# A nanobody against a Patescibacteria lactamase

The target was a lactamase from the Patescibacteria group, possibly a single domain of it: MVITYAGGYCFKVSSGDTMLAINPPSQTSEMKVSKFGADVVFISANHKDWDGEETASHGGKEPFVLRGPGAYEIGDVAVEGYPTEGAVGGEIENFKNTIYSVQFDGMHIVLLGALSNAKLPQSARANLDDVDIIFVPIGADTLDAKGSHDLVTTLEPRLVIPYQVGKGDDIKEFLKTAGSTAVKPVEKLTLRAKDLQGNEGEIALLK

The binder began as this nanobody: QVQLQESGGGLVQAGGSLRLSCAASGNTDGIDILGWYRQAPGKEREFVAAILRNGLAAYADSVKGRFTISRDNAKNTVYLQMNSLKPEDTAVYYCASSKQKYWGQGTQVTVSS

The predicted pose of the binder on its target:
């Protein structure tokens, strides 16, 4: 599995011939993300900074797009999405954010989108056991460093990938709270499920 | 423009099988995803299955293991093999293209108990 940061709130996750795109920005967003091709796109929120599947449709490749709650299997990707409270466009709104539980490349990946409340719905909690990788929003009206840490402690993921929401340096406070101030950003993560064995809340920063 | 034509609907007993076909015609060069949606009386249209040009298949959980989608790119045709049919599968089945830009007229599937 290879994980890269594409700008804005967008991450690319690939294994073999399968490319996943997480929350690419639309062409109307001020966030600049170079176009790329994906097979599956995850959209957590209906907002120009989160919902630009056209950014992931480059090269004549049209992805399968997940735009909210539901349960799907796309090739070797299994997904369940749950509605949550989210901070979208500077507003906190119920059921306007989708978190995704993803089984891909032998790993359990959790996508929190613009989550604004560390207390997850019970239906989502029932399916968030044995988490390998979690992408965590930090900043603005999403999670703060404390709320992010409470959630991570509850879910016990092996690897944590925080991303900054809004302006500021809220990731710095998250790292300080976790005792992980020496973590340096990398351009990509290349890992297999066995590389995460024994990991407990390890933090990776992507640039 | 693109036209989608469904066929293969009908009446079947519970536990039976049907195979739906959707033939795409017209300017199909830009159509990478074809799929099936269904609508029961008084309910919203719901996703059933889709297949990309490269053969990647997507299913709703409610039909996984019972339904199989396949594609013949040379014929621009998509097939939905429906096995172990239940009365709850009774609906009008629609073929749709990417982003639901193009829709077929639908084919009725009725599953009797």
């Amino acid at each position: 599995m290879v994980i890269t940061y594409a700008g804005g709130y967008c991450f690319k996750v690939s294994s073999g011939d399968t490319m996943l795109a997480i929350n690419p920005p639309s062409q109307t967003s001020e966030m600049k993300v170079s176009k790329f091709g994906a097979d599956v796109v995850f959209i957590s929120a209906n907002h120009k900074d989160w919902d630009g599947e056209e950014t992931a449709s480059h090269g004549g490749k049209e992805p399968f797009v997940l735009r909210g709650p539901g349960a799907y299997e796309i090739g070797d990707v299994a997904v369940e999405g749950y509605p949550t409270e989210g901070a979208v466009g500077g507003e906190i709104e119920n059921f306007k954010n989708t978190i995704y539980s993803v089984q891909f490349d032998g790993m359990h990946i959790v996508l929190l989108g613009a989550l604004s409340n560390a207390k997850l719905p019970q239906s989502a909690r029932a399916n968030l056991d044995d988490v390998d990788i979690i992408f965590v929003p930090i900043g603005a009206d999403t999670l703060d460093a404390k709320g992010s840490h409470d959630l991570v402690t509850t879910l016990e993921p092996r690897l944590v990938i925080p991303y900054q929401v809004g302006k500021g340096d809220d990731i710095k406070e998250f790292l300080k709270t976790a005792g992980s101030t020496a973590v340096k950003p990398v351009e990509k993560l290349t890992l297999r499920a066995k590389d995460l064995q024994g990991n407990e809340g390890e933090i990776a920063l992507l640039k | 423009q693109v036209q989608l034509q469904e066929s293969g609907g009908g009446l079947v007993q519970a536990g039976g099988s049907l195979r739906l076909s959707c033939a795409a015609s017209g300017n199909t060069d830009g159509i990478d995803i074809l799929g099936w949606y269904r609508q029961a009386p008084g309910k919203e249209r719901e996703f059933v299955a889709a297949i990309l040009r490269n053969g990647l298949a997507a299913y709703a959980d409610s039909v996984k293991g019972r339904f199989t989608i396949s594609r013949d790119n040379a014929k621009n045709t998509v097939y939905l093999q429906m096995n172990s049919l239940k009365p709850e599968d009774t609906a009008v089945y629609y073929c749709a293209s990417s982003k639901q830009k193009y829709w077929g007229q639908g084919t009725q599937v009725t599953v009797s108990s």

The site comprised target strand residues F64, V65 and A71 to I74, with loop residues D39, G60 to P63 and G75. Numbering is sequential along each chain and follows no antibody scheme. Everything said here about structures and binding comes from computed predictions, not measurements.

In the starting model, binder A57, Y59 and D61 formed backbone-to-backbone hydrogen bonds with target G75, E73 and A71, while binder F47, A50 and A58 gathered around target F64. Binder D32, I33 and S98 met target E62.

## CDR3 and the hydrophobic patch

When S98D and K99S were introduced into the starting design, predicted binding was weakened. Binder S98 had hydrogen-bonded to target E62, and binder K99 had formed a salt bridge with target E53. The variant could not be placed reliably, but a more negative CDR3 may have suited these glutamates poorly.

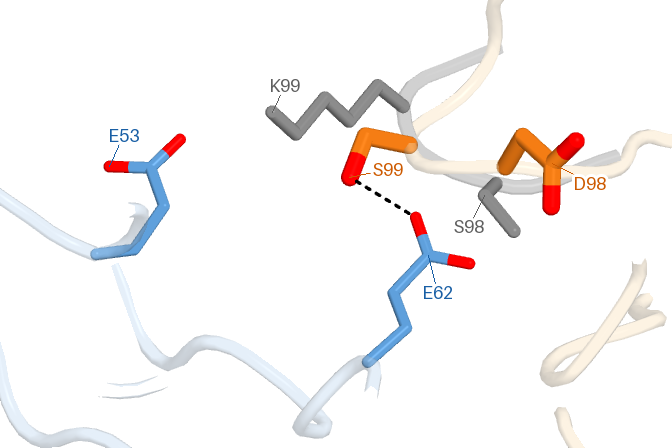
S98D and K99S near target E53 and E62, with old side chains gray, new ones orange and target residues blue. Here and below, any dashes link polar atoms that lie close in one sampled model; the description keeps to bonds found in a majority of the models.

In the G30D and A58V variant, modelled binding was stronger, making it the best design so far. Binder V58 lay against target F64 and I74, as alanine had, and binder position 30 made no lasting contact either way. Valine may have filled the patch better, though neither edit was tested alone.

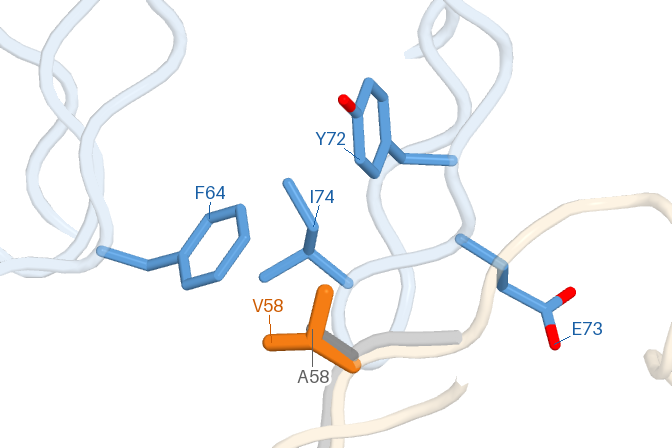
A58V beside target F64, Y72, E73 and I74.

The L52I and S98T variant was predicted to associate far less readily than the best design so far. Binder L52 had grazed target D39, E62 and F64, and the serine had bonded to E62. With no dependable model of the complex, the cost of these conservative edits went unexplained.

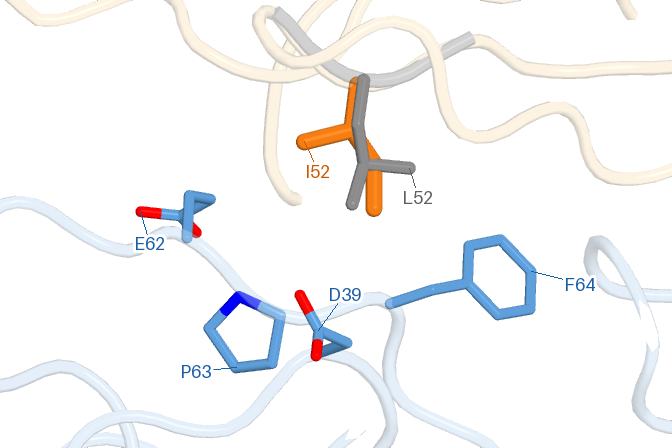
L52I beside target D39, E62, P63 and F64.

Introduced together, L56V and S98R greatly impaired predicted binding and left no clear binding mode. Valine may have fallen short of target I74, which the leucine had reached, and arginine may have been too long to reproduce the serine's bond to target E62.

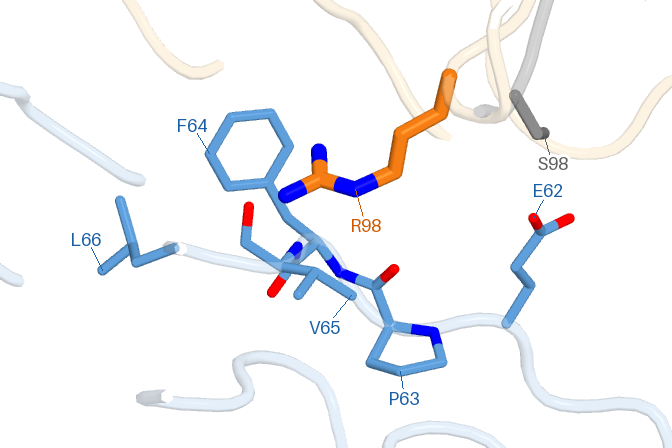
S98R overlaid on the earlier pose, near target E62 to L66.

With D32N and V58A, the modelled interaction was severely undermined. Binder D32 had rested against target E62 despite their shared charge, and binder V58 against target F64 and I74. Removing that repulsion might have seemed helpful, and no trustworthy structure emerged to explain the loss.

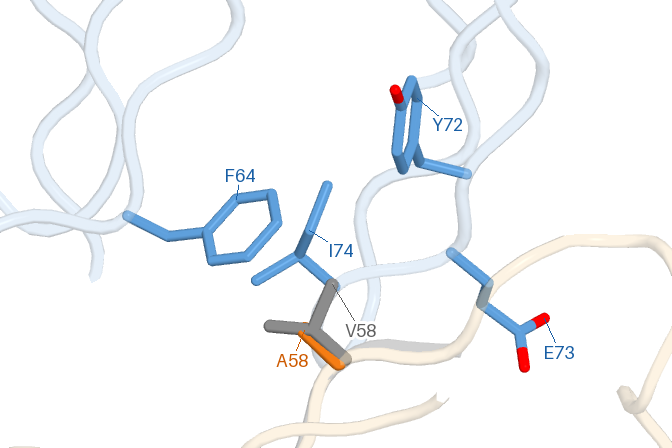
V58A beside target F64, Y72, E73 and I74.

## CDR2 and the strand edge

When L52F, L56N and K99A were introduced, predicted binding was much weakened, and the new contacts were uncertain. Binder L52 and K99 had been only marginally engaged, whereas L56 had leaned on target I74. A polar asparagine may have been a poor partner for that hydrocarbon side chain.

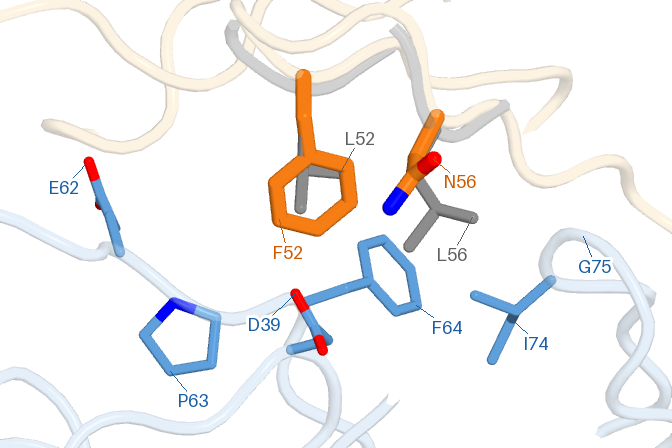
L52F and L56N overlaid on the earlier pose, near target D39, F64 and I74.

In the D32G and A57W variant, computed binding was far weaker, with no settled orientation. Glycine removed the side chain that had met target E62. Binder A57 had bonded to target G75 through its backbone, so that contact gave no direct reason for tryptophan to hurt.

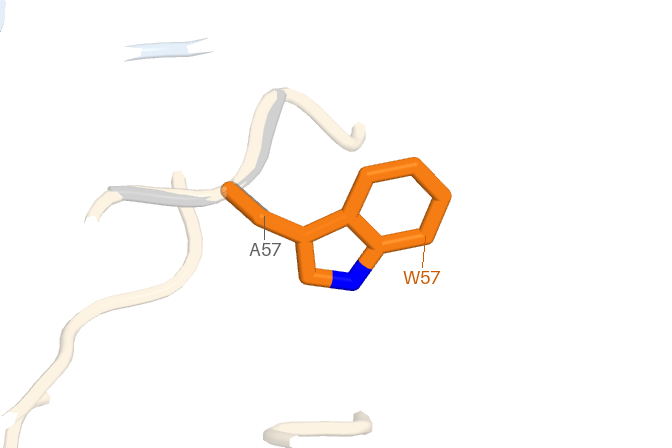
A57W, with no target residue near enough to draw.

The L56H and S98A variant was expected to associate much less readily and could not be positioned with confidence. Alanine lacked the hydroxyl that had bonded to target E62, and histidine was more polar than the leucine beside target I74. Either change could have mattered.

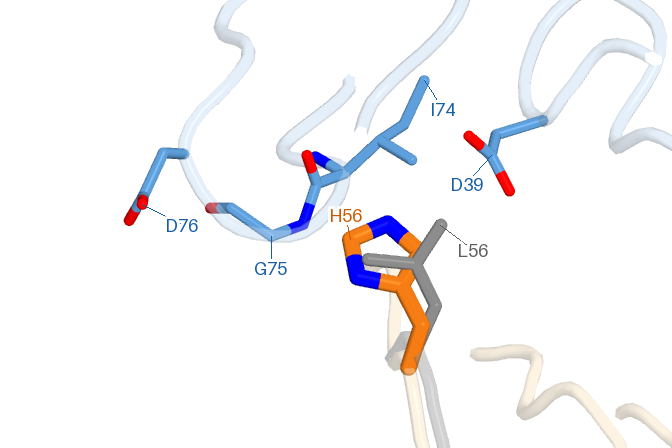
L56H overlaid on the earlier pose, near target D39, I74, G75 and D76.

## Around target D39, E62 and F64

Introduced together, L52R and V58A greatly improved predicted binding, and both were kept. Where leucine had only brushed the surface, binder R52 formed a salt bridge with target D39, hydrogen-bonded to the E62 backbone and lay along F64 and K61, despite the lysine's like charge. Binder A58 retained the contacts with target F64 and I74.

Nearby, binder D32 regained a bond to the target E62 backbone, and binder I33 and L56 met target F64 as binder F47 left it. Arginine's reach and charge were the likelier cause of the gain, although it was not tested alone.

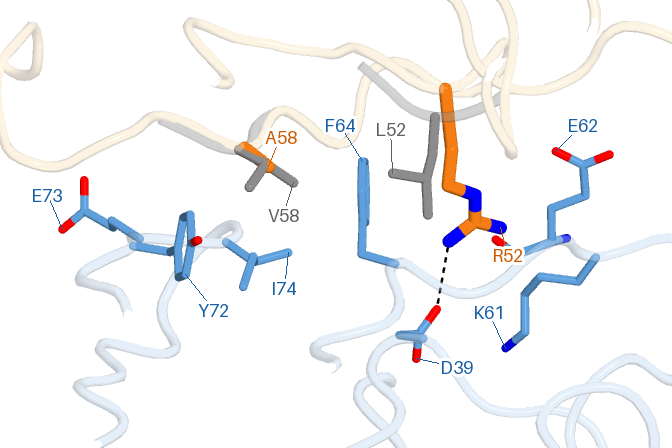
L52R and V58A among target D39, K61, E62, F64 and I74.

With D32N, I33V and R52N, the modelled interaction was badly undermined, and no reliable complex emerged. All three replaced residues had touched target E62, and asparagine could not reproduce the salt bridge to target D39. Disturbing these neighboring contacts at once may have been too much.

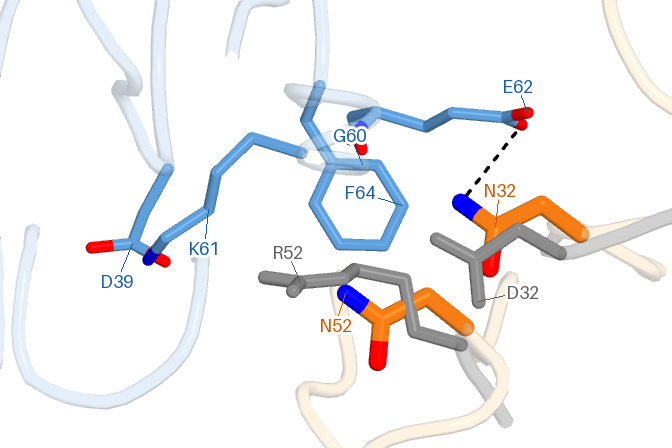
R52N and D32N near target D39, K61, E62 and F64.

When R52N, N54D and Q100E were introduced, predicted binding improved, and all three were carried forward. Binder N52 kept only the contact with target F64, and binder positions 54 and 100 had no persistent partner before or after. The contacts did not explain the gain, but the salt bridge was evidently dispensable here.

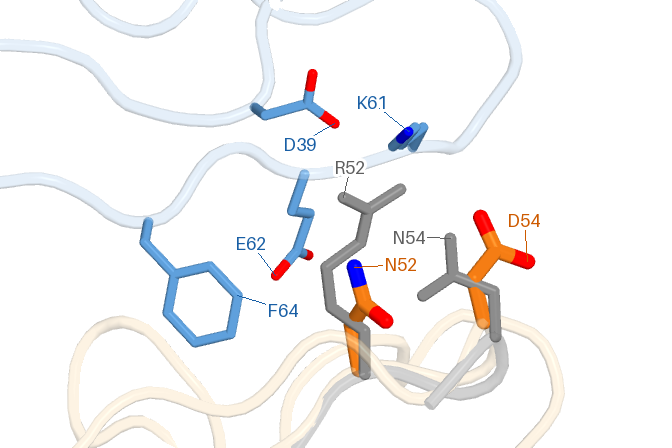
R52N and N54D near target D39, K61, E62 and F64.

In the I33F and I51F variant, modelled binding was far weaker than in the best design so far. Binder I33 had fitted against target E62 and F64, and binder I51 had skimmed the latter. Two aromatic rings may have crowded the interface or the nanobody itself, though the variant's placement was too uncertain to tell.

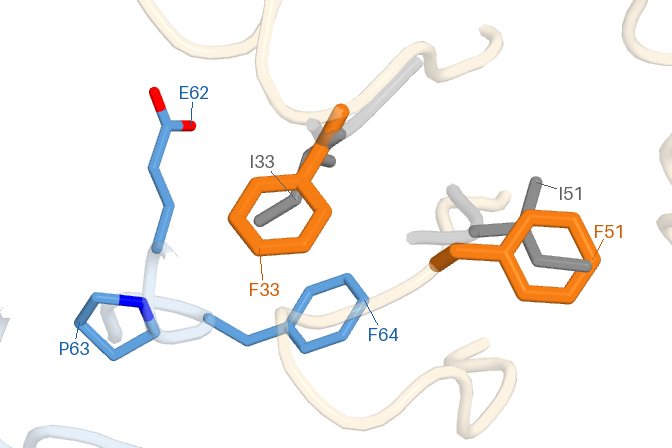
I33F and I51F overlaid on the earlier pose, near target E62, P63 and F64.

The D32N, N52I and Y59I variant was predicted to associate far less readily. Binder I52 still touched target F64, and binder I59 kept the backbone bond with target E73. Binder N32 stayed against target E62 but lost the hydrogen bond to its backbone, probably only part of the explanation.

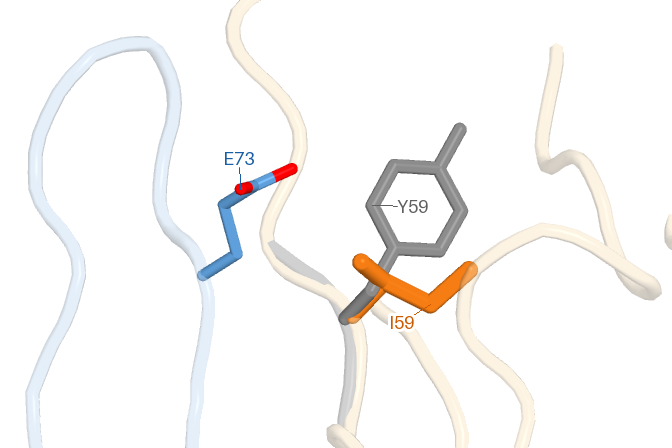
Y59I beside target E73.

## The target backbone from E62 to V65

Introduced together, S98Q and K99S improved predicted binding and were kept. Binder Q98 traded the serine's bond to target E62 for hydrogen bonds to the P63 and V65 backbone, also resting against V65. Binder S99 let go of target E53, while the backbones of binder D32 and I33 gained bonds to target E62. Glutamine's longer, amide-tipped side chain plausibly reached groups that serine could not.

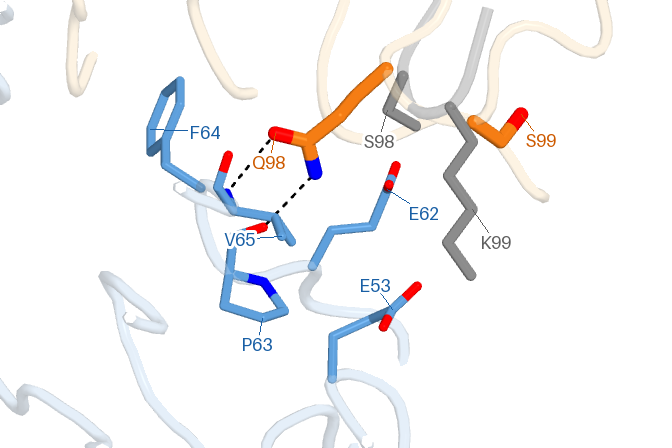
S98Q and K99S near target E53 and E62 to V65.

With D32S, D54E and A58S, the computed interaction was sharply undermined. Binder S32 held target E62 only through its own backbone, binder position 54 lost a glancing contact with target K61, and binder L56 left target D39. Binder S58 kept its packing and added a bond to the target E73 backbone, apparently too little to compensate.

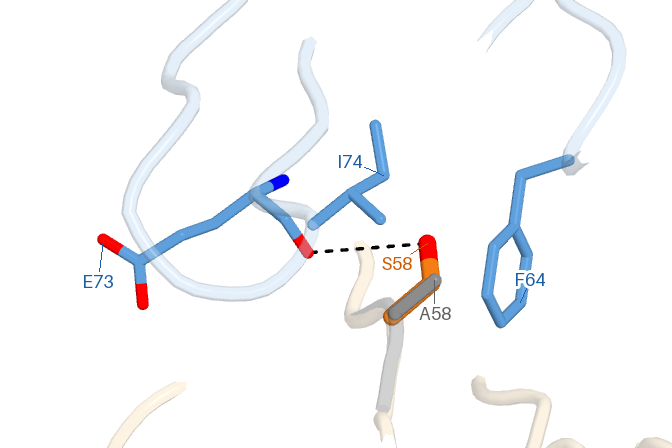
A58S beside target F64, E73 and I74.

When D32E and Q98F were introduced, predicted binding was greatly weakened, leaving no credible arrangement. The phenylalanine side chain could not hydrogen-bond to target P63 and V65, and the longer glutamate may have upset the fit against target E62.

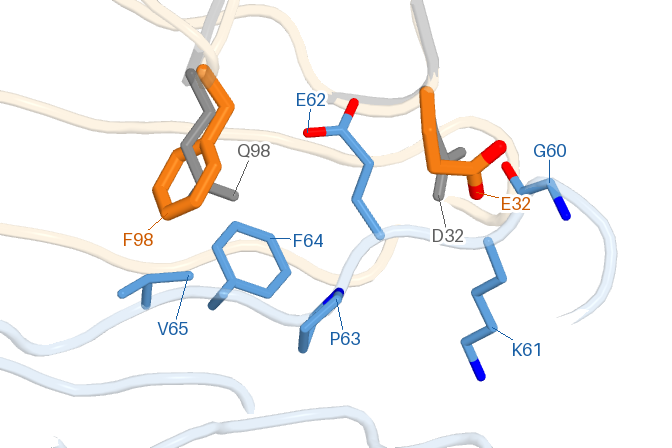
Q98F and D32E overlaid on the earlier pose, near target G60 to V65.

In the D32N and N52R variant, modelled binding was about as strong as in the best design so far, so neither edit was kept. Binder R52 recovered the salt bridge to target D39 and the bond to the E62 backbone, while binder N32 and I33 lost their hydrogen bonds to target E62. The gains and losses may have cancelled.

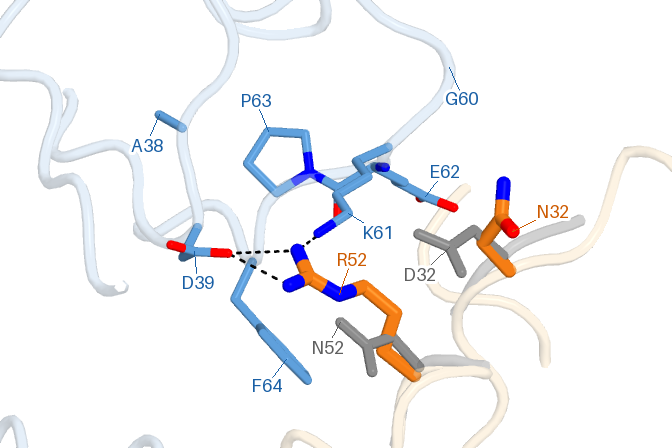
N52R and D32N near target D39, K61, E62 and F64.

## The whole interface

The best design overall carried G30D, L52N, N54D, S98Q, K99S and Q100E: QVQLQESGGGLVQAGGSLRLSCAASGNTDDIDILGWYRQAPGKEREFVAAINRDGLAAYADSVKGRFTISRDNAKNTVYLQMNSLKPEDTAVYYCASQSEKYWGQGTQVTVSS

It was predicted to bind far better than the starting design, with a confidently modelled interface.

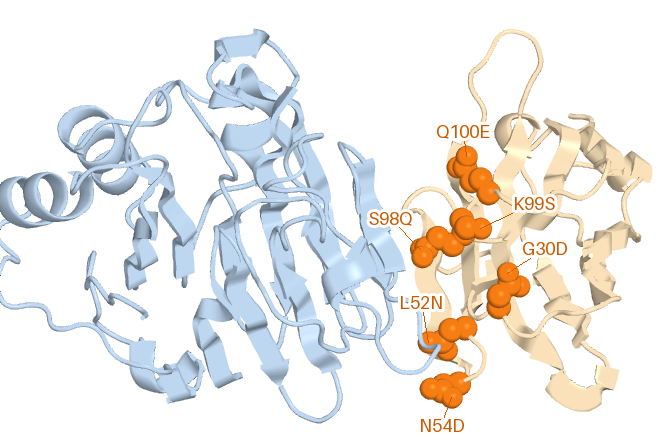
The final complex, with the target pale blue, the binder pale orange and side chains that differ from the start as orange spheres.

The predictions favored a binder that paired its backbone at 57, 59 and 61 with target G75, E73 and A71, supported by binder K64 bridging to target E73 and binder F47 against target Y72. Around target F64 and I74, they favored aliphatic side chains on the binder: I33, L56 and alanine or valine at 58. Binder position 52 accommodated arginine or asparagine, depending on the accompanying edits. Along target E62 to V65, the preferred partners were the hydrogen-bonding D32 and Q98.

The predictions argued against new aromatic rings at binder 33, 51, 52, 57 or 98, against shorter or more polar residues at 56, and against replacing D32, which was tolerated only alongside N52R. Because every edit came with others, these preferences were inferred from combinations.